The target is a carboxymuconolactone decarboxylase-like domain-containing protein from Actinomycetes.

Target sequence: MARVPYRQRSDARDDVAIYDRLERERKIPTPNIFLALAHAPAQLDGLLTYAKSLRAAGELGKELRELAILSMSYARGGGYISAHHEKDAIQAGITAEQLAVLRQQGDPTYAFSALQTAVIELGRSVGLGRSVTQEQWDAAAKHLDHKQMVQLTMTLCWYMQGEIMTQILDLDTEPDYQPQLPAAKT

Starting minibinder sequence: MKVSMKKGKHLTFTIEITMKDVNGKEIPATIVIVLLKKDDKVHIDAFAFDAKGNLLNLPPAKPLEVPIEEVKEIFEKSKDPAEIAEKFLELLQK

Backbone model:
Amino acid sequence: MARVPYRQRSDARDDVAIYDRLERERKIPTPNIFLALAHAPAQLDGLLTYAKSLRAAGELGKELRELAILSMSYARGGGYISAHHEKDAIQAGITAEQLAVLRQQGDPTYAFSALQTAVIELGRSVGLGRSVTQEQWDAAAKHLDHKQMVQLTMTLCWYMQGEIMTQILDLDTEPDYQPQLPAAKT
Amino acid sequence: MKVSMKKGKHLTFTIEITMKDVNGKEIPATIVIVLLKKDDKVHIDAFAFDAKGNLLNLPPAKPLEVPIEEVKEIFEKSKDPAEIAEKFLELLQK
Repeated sequence: MARVPYRQRSDARDDVAIYDRLERERKIPTPNIFLALAHAPAQLDGLLTYAKSLRAAGELGKELRELAILSMSYARGGGYISAHHEKDAIQAGITAEQLAVLRQQGDPTYAFSALQTAVIELGRSVGLGRSVTQEQWDAAAKHLDHKQMVQLTMTLCWYMQGEIMTQILDLDTEPDYQPQLPAAKT
Repeated sequence: MKVSMKKGKHLTFTIEITMKDVNGKEIPATIVIVLLKKDDKVHIDAFAFDAKGNLLNLPPAKPLEVPIEEVKEIFEKSKDPAEIAEKFLELLQK
């Protein structure tokens, strides 16, 4: 249960602009993380600007971005961030078999390219709080230029911060993002 | 229920069924069950997709983890992929 109430548009007086921005730029209904952060609308506004710039960075690509995010989040045991990003990963072209490997922190080498594997291993090290080694860096940098490597670093750190914020605030994963196993039809 | 099985580094069942969404409406769905061996255990994970390929919500669950011997028993008792997949679905629904 969240440690602050989810601040709705109806709770705002002079700062409704942040809700207009969220509705314009993000998924509807507004995710719980942003409703919790809306208690600090000026800071949330800055965070949305930064997050948008990371998503607009096309040089890394949607697939590598989602592999980094999920690998980091699953290495932390999964939670709010991974629940929200599984659909994005599927839309970016990640298969069910690949997603199962990520969820279970399995050996990526048989299901992913060398570049994808390097990104997954970096994400896992970040999620576990381990130091990134020169070998891990070099494995990714073999395929990515300096701009892409810095963008990857910023993306990993941004979503790591997000995962920590969701833990500190004890956010609820929304029902639309909670997995449900279907009943077999007789 | 149409079932296919693919063997590689892991084992995958693809199951075409009709299921109920969170509102109780019947929709066509594809279930993908993935079995990953890790040491002396098998991790069993499942995904559901709608007709457009969108990931459907599933109950909150970590992958089910079972002893490898339990998995071997299921395969010893049947060669029919449909019967095998039904058994894994039963395990996932416990």

Every structure and outcome here is a computed prediction, with no experiment to confirm it.

## Round 1: P63H

Problem: Relative to the starting design, is the P63H variant predicted to be a tighter or a looser binder?

Solution: Neither, so the starting design remains the best design so far. In a binder loop, P63 only grazes target Q104, and histidine finds no lasting partner. Contacts elsewhere are both gained and lost, with no apparent net benefit.

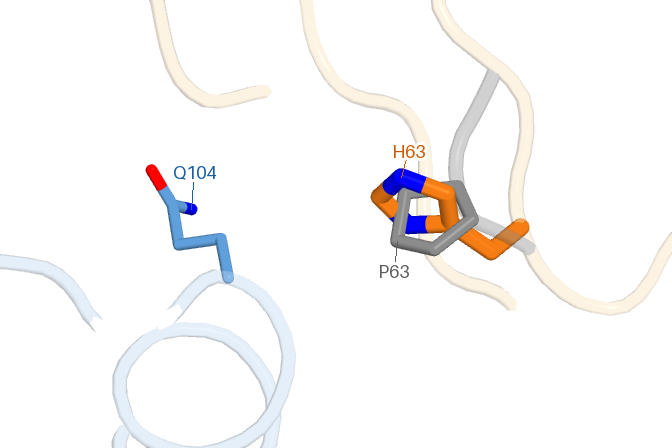
P63H is shown near target Q104, with the old side chain in gray, the new one in orange and the target residue in blue. In every panel, a dashed line is a polar contact in that particular model; the text follows the consensus of the predictions, so the two can differ.

## Round 2: M19F+F47Y

Problem: Does M19F+F47Y improve predicted binding?

Solution: No, it makes it far worse. Binder M19, on strand 2, rests against target P182, while F47, on strand 4, covers target A96, L99, A100 and R103. The variant cannot be placed reliably on the target. Burying a tyrosine hydroxyl in that largely nonpolar patch may be costly, but either mutation could be responsible.

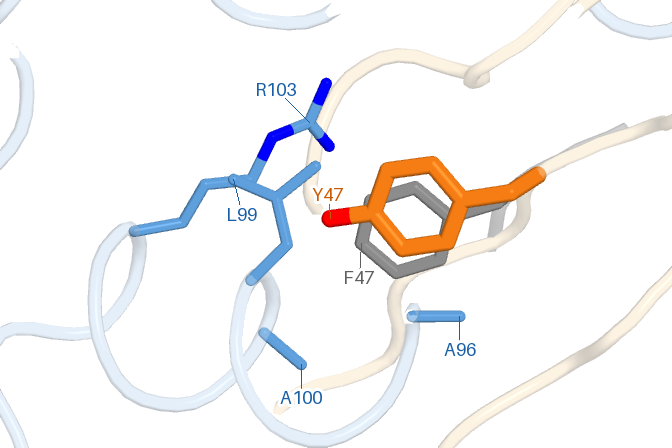
F47Y is shown with target A96, L99, A100 and R103.

## Round 3: L55V

Problem: If we swap in L55V, is the binder predicted to hold onto the target any differently?

Solution: Yes, its modelled hold is much weaker. From a binder loop, L55 lies against E86, K87 and I90 on a target helix, and with valine no dependable binding position emerges. Valine is also hydrophobic, but it is shorter and branches closer to the backbone, so it may fail to reach this surface.

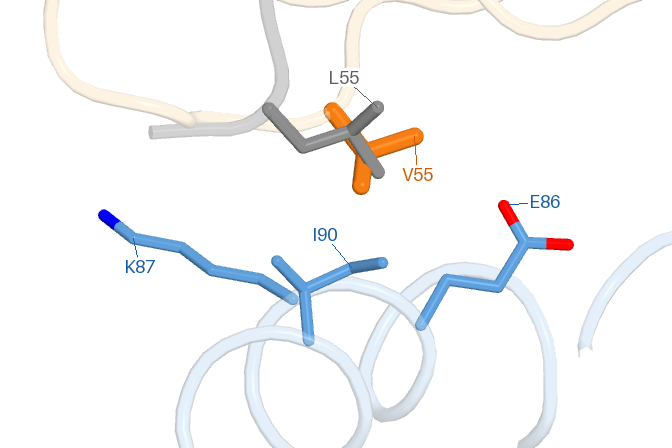
L55V is shown with target E86, K87 and I90.

## Round 4: E26L

Problem: Is E26L expected to enhance or reduce affinity?

Solution: It is expected to do neither, and it is not kept. Neither glutamate nor leucine at this strand 3 position touches the target consistently, which probably explains why removing a charge matters so little. Binder Q93 loses its contact with target L181 at no evident cost.

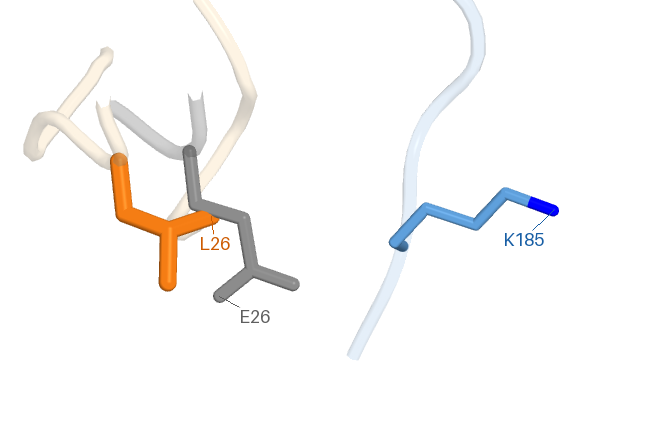
E26L is shown with target K185.

## Round 5: F47A

Problem: Compared with the best design so far, is F47A modelled as a tighter or a looser binder?

Solution: It is modelled as far looser. The binder's F47 ring spans target A96, L99, A100 and R103, and the alanine variant has no convincing fit. A methyl group presumably leaves most of that helical patch uncovered.

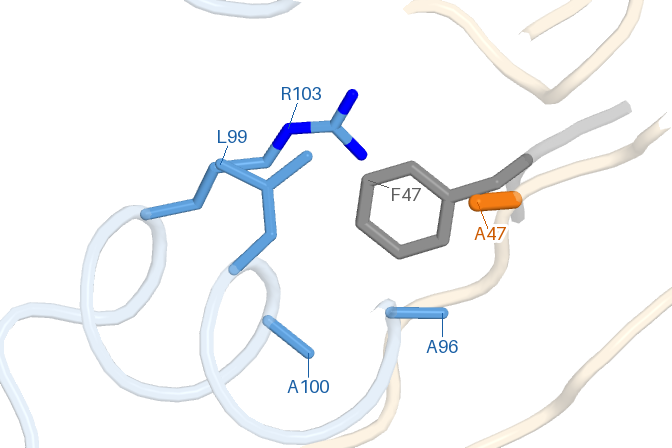
F47A is shown with target A96, L99, A100 and R103.

## Round 6: I44K+L55A

Problem: Is I44K+L55A predicted to improve binding?

Solution: No, predicted binding is much worse, and the binder's placement becomes uncertain. Alanine removes most of the side chain that meets target E86, K87 and I90. Binder I44, on strand 4, has no stable target contact, though a charge there could disturb the binder's own fold. The two effects cannot be separated.

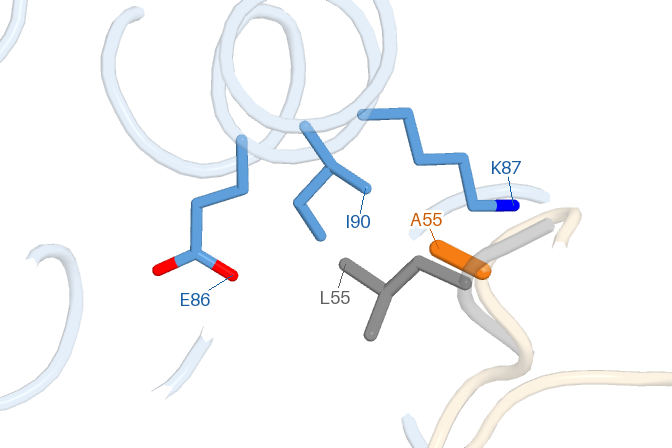
L55A is shown with target E86, K87 and I90.

## Round 7: F47L

Problem: With F47L swapped in, does the binder's predicted grip change?

Solution: Yes, the predicted grip weakens, though less than with alanine. No trustworthy arrangement shows whether leucine keeps the ring's contacts with target A96, L99, A100 and R103. It may supply some of the nonpolar bulk while lacking phenylalanine's broad, flat face.

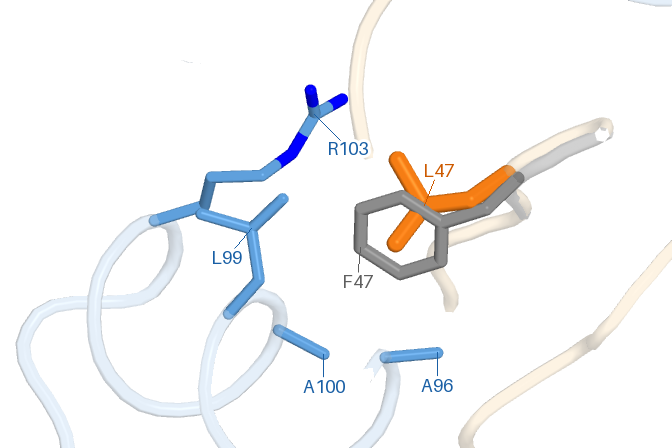
F47L is shown with target A96, L99, A100 and R103.

## Round 8: L55D

Problem: Should we expect L55D to raise or lower affinity?

Solution: We should expect a steep fall. Aspartate could in principle pair with target K87, but the variant has no well-defined bound position. Leucine also touches target E86 and I90, where a negative charge would face a like charge and a hydrophobic side chain. Together with L55V, this suggests that the site needs both reach and nonpolar character.

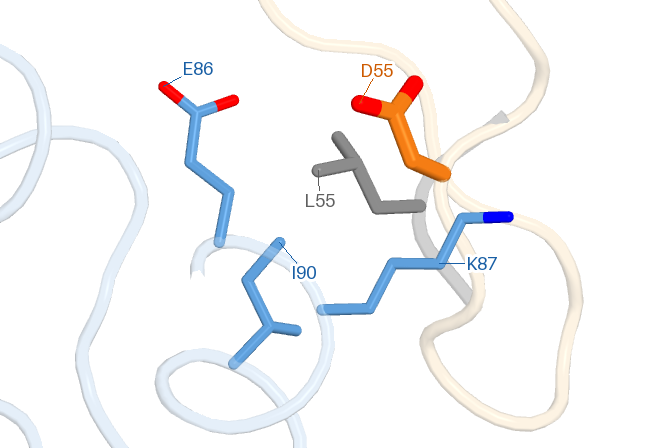
L55D is shown with target E86, K87 and I90.

## Round 9: H10V+L58V

Problem: Is H10V+L58V predicted to bind more tightly or more loosely than the best design so far?

Solution: Neither; predicted affinity is about level, and these loop mutations are not kept. Binder V10 touches target E97, as histidine does. Binder position 58 trades packing against target L181 and P182 for packing and a backbone hydrogen bond with target Q180. Meanwhile, binder L36 gains target Y110 and loses A100. These exchanges may roughly cancel.

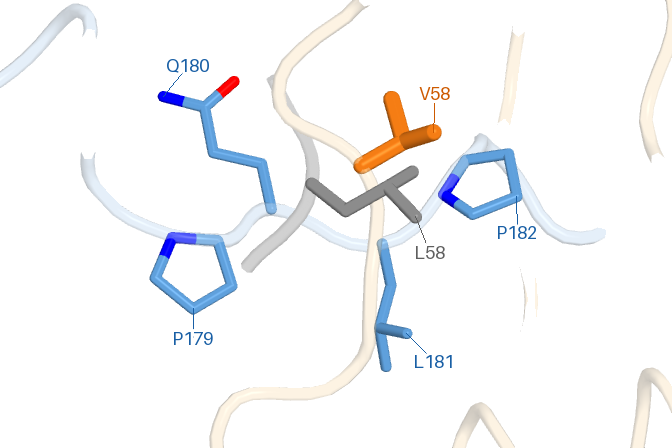
L58V is shown with target P179, Q180, L181 and P182.

## Round 10: N57Y+P63H

Problem: Does N57Y+P63H improve computed binding?

Solution: No, it worsens it, and the variant has no reliable placement. Binder loop residue N57 hydrogen-bonds to target K87 and the D176 backbone, and its own backbone bonds to that of target Q180. Since P63H alone is neutral, suspicion falls on tyrosine, which may be too bulky for this compact polar network.

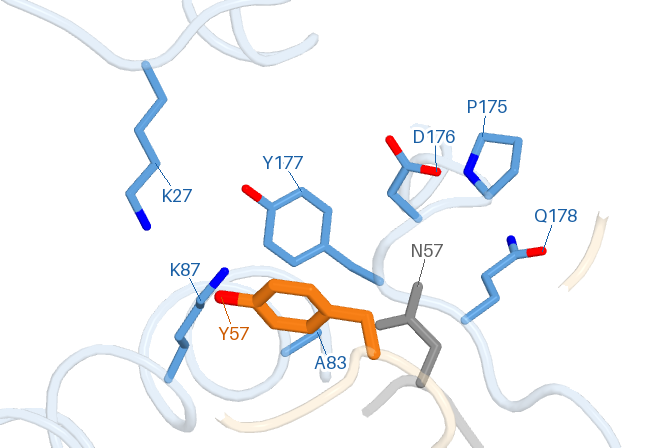
N57Y is shown with target residues including K87, P175, D176, Y177 and Q178.

## Round 11: L36I

Problem: If we introduce L36I, does the modelled binder hold on any differently?

Solution: Yes, it is predicted to hold on far better, and this becomes the best design so far. On strand 3, isoleucine meets the same target residues as leucine: A100, V101 and Q104. The gains appear in a binder loop, where the K9 backbone now hydrogen-bonds to target Y110, and H10 to target E97. Isoleucine branches at its beta carbon, a shape that suits strands, so it may steady the sheet and help seat that loop.

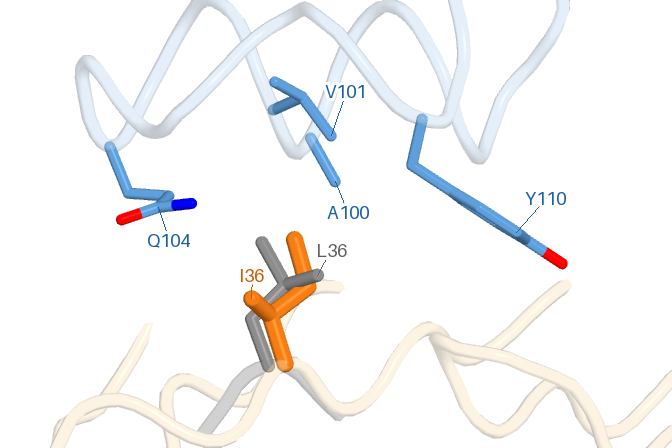
L36I is shown with target A100, V101, Q104 and Y110.

## Round 12: A48L+L58F

Problem: Added to L36I, is A48L+L58F expected to enhance or reduce affinity?

Solution: It is expected to enhance it, and both mutations join the best design so far. Binder position 48, on strand 4, has no lasting target contact before or after. In the L36I design, binder L58 touches target Q180 and P182, whereas F58 touches only P182. Aromatic rings often sit well against proline, and L48 might firm up the binder's core, but the contacts do not reveal which mutation helps.

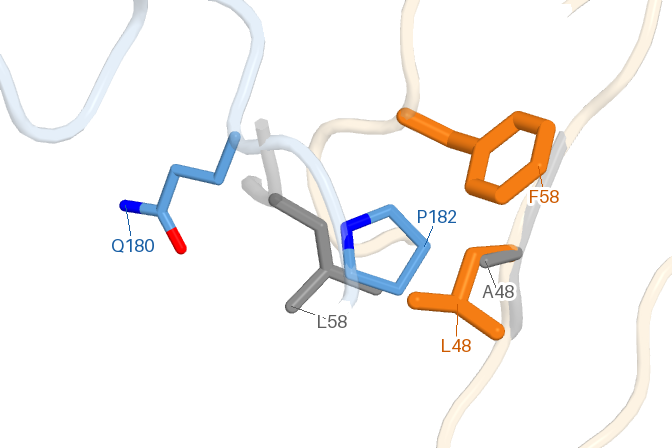
L58F and A48L are shown with target Q180 and P182, with the previous binder overlaid on the new bound arrangement.

## Round 13: H10P+P60H

Problem: Against the best design so far, is H10P+P60H a tighter or a looser binder in the prediction?

Solution: It is predicted to be far looser. Binder P10 still touches target E97 and Y110, but histidine's hydrogen bond to E97 disappears, as does the bond from the binder's K9 backbone to Y110. In another binder loop, P60 only brushes target R103, while H60 rests against target L181. Binder T12 also gains contact with target E97, and binder N57 bonds to the target's P175 backbone, yet these additions evidently do not compensate.

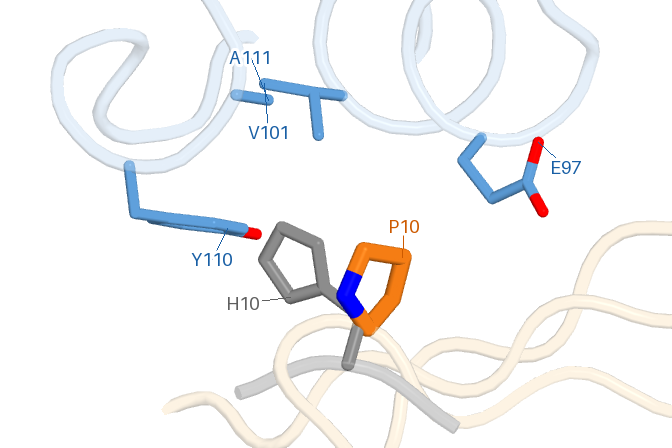
H10P is shown with target E97, V101, Y110 and A111.

## Round 14: H10P

Problem: Does H10P alone improve predicted binding?

Solution: No, it makes it worse, though less severely than the pair, suggesting that P60H adds harm there. Proline keeps contact with target E97 but no longer touches Y110, and the hydrogen bonds from binder H10 and K9 vanish again. Proline cannot donate a hydrogen bond and may distort the loop. The neutral result with valine in round 9 comes in a paired mutation, on a design without these bonds to lose.

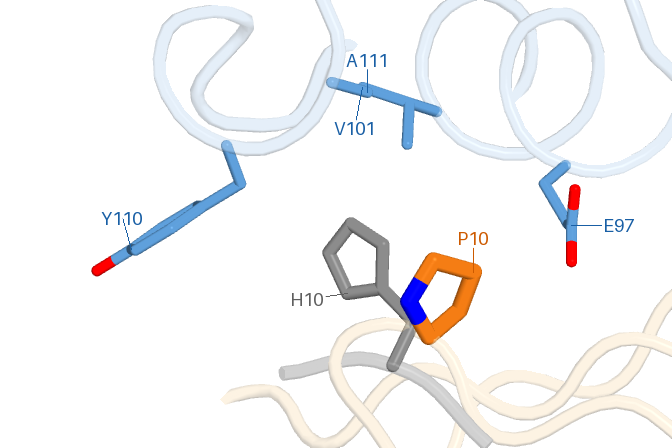
The single mutation H10P is shown with target E97, V101, Y110 and A111.

## Round 15: V34E

Problem: If we swap in V34E, does the computed hold on the target change?

Solution: Yes, the computed hold weakens sharply, leaving no credible bound arrangement. Binder V34, on strand 3, sits against target A96, E97 and A100. Glutamate would probably bury a charge against the alanines while being repelled by E97.

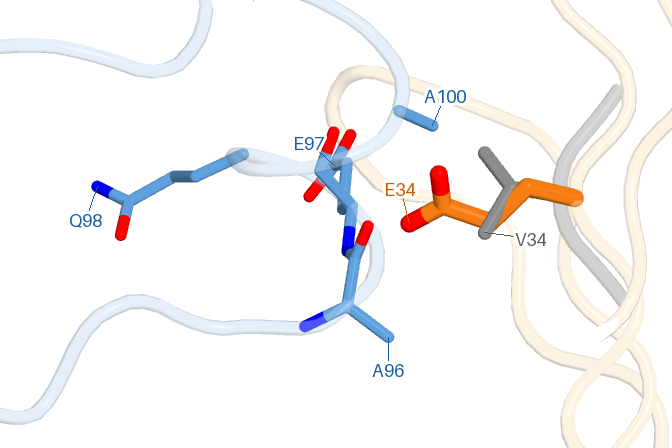
V34E is shown with target A96, E97, Q98 and A100, with the variant overlaid on the earlier design's bound position.

## Round 16: I36Y+N54V

Problem: Is I36Y+N54V expected to strengthen or weaken affinity?

Solution: It is expected to weaken it greatly. Binder Y36 keeps target Q104 but loses A100 and V101, and the hydrogen bonds gained with L36I disappear. Binder loop residue N54 only skims target Q91, and valine has no regular partner. An oversized ring at position 36 is the likelier cause, although neither mutation is tested alone.

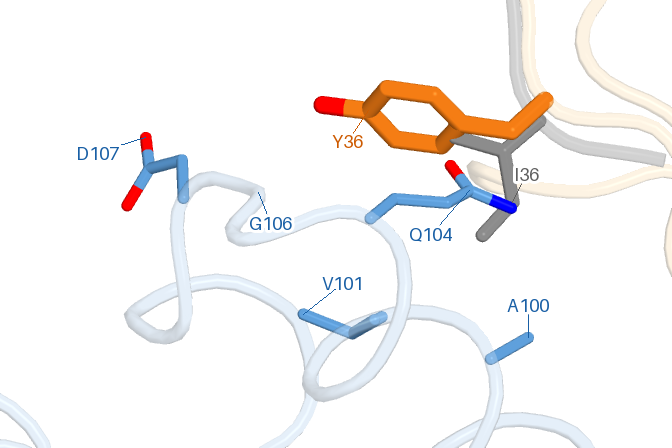
I36Y is shown with target A100, V101, Q104, G106 and D107.

## Round 17: D45I+P63L

Problem: Is D45I+P63L predicted to bind more tightly or more loosely than the best design so far?

Solution: It is predicted to bind much more loosely. Binder D45, on strand 4, forms a salt bridge with target R103, whereas isoleucine lies against target A100 and Q104. Binder P63 also touches R103 in the current design, while leucine makes no sustained contact. Binder H10 loses target Y110 as well. Depriving the arginine of its charged partner plausibly hurts, but both mutations may contribute.

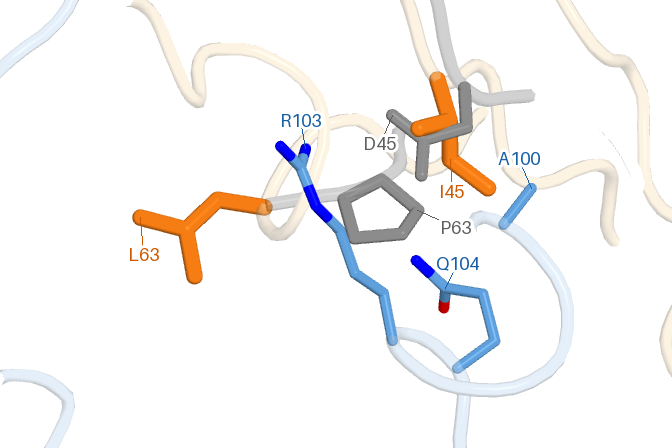
D45I and P63L are shown with target A100, R103 and Q104.

## What the target wants

The best design overall is L36I+A48L+L58F, which has a confidently modelled interface and is predicted to bind far better than the start.

Final sequence: MKVSMKKGKHLTFTIEITMKDVNGKEIPATIVIVLIKKDDKVHIDAFLFDAKGNLLNFPPAKPLEVPIEEVKEIFEKSKDPAEIAEKFLELLQK

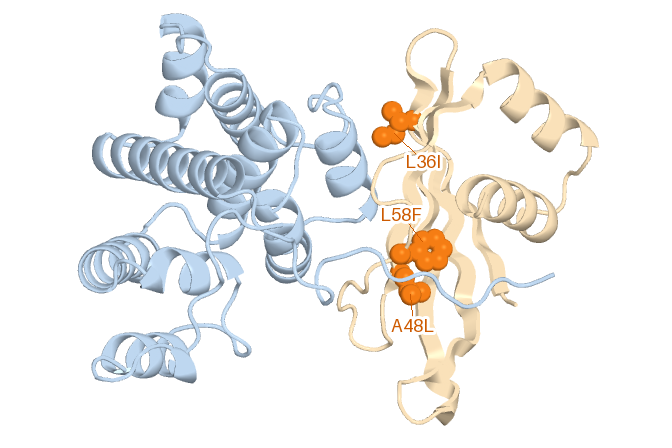
The whole final complex is shown with the target in pale blue, the binder in pale orange and the side chains from L36I, A48L and L58F as orange spheres.

The predictions favor a closely fitted nonpolar face against the target helix from A96 to Q104. On the binder, that means valine at 34, isoleucine at 36 and phenylalanine at 47, with aspartate at 45 alongside to pair with target R103.

In the binder's loops, they favor leucine at 55 against target E86, K87 and I90, histidine at 10 to hydrogen-bond with target E97, and asparagine at 57 to bond with the target backbone at D176 and Q178. Phenylalanine at 58, against target P182, is favored together with leucine at 48. The evidence for binder positions 45, 48, 57 and 58 comes only from paired mutations.

The predictions argue against shrinking binder residues 47 or 55, placing a negative charge at 34 or 55, or putting proline at 10. More tentatively, they disfavor tyrosine at 36, 47 or 57 and removal of the charge at 45. Shape appears to matter alongside hydrophobicity, since even swaps among leucine, isoleucine and valine can move predicted binding a long way in either direction.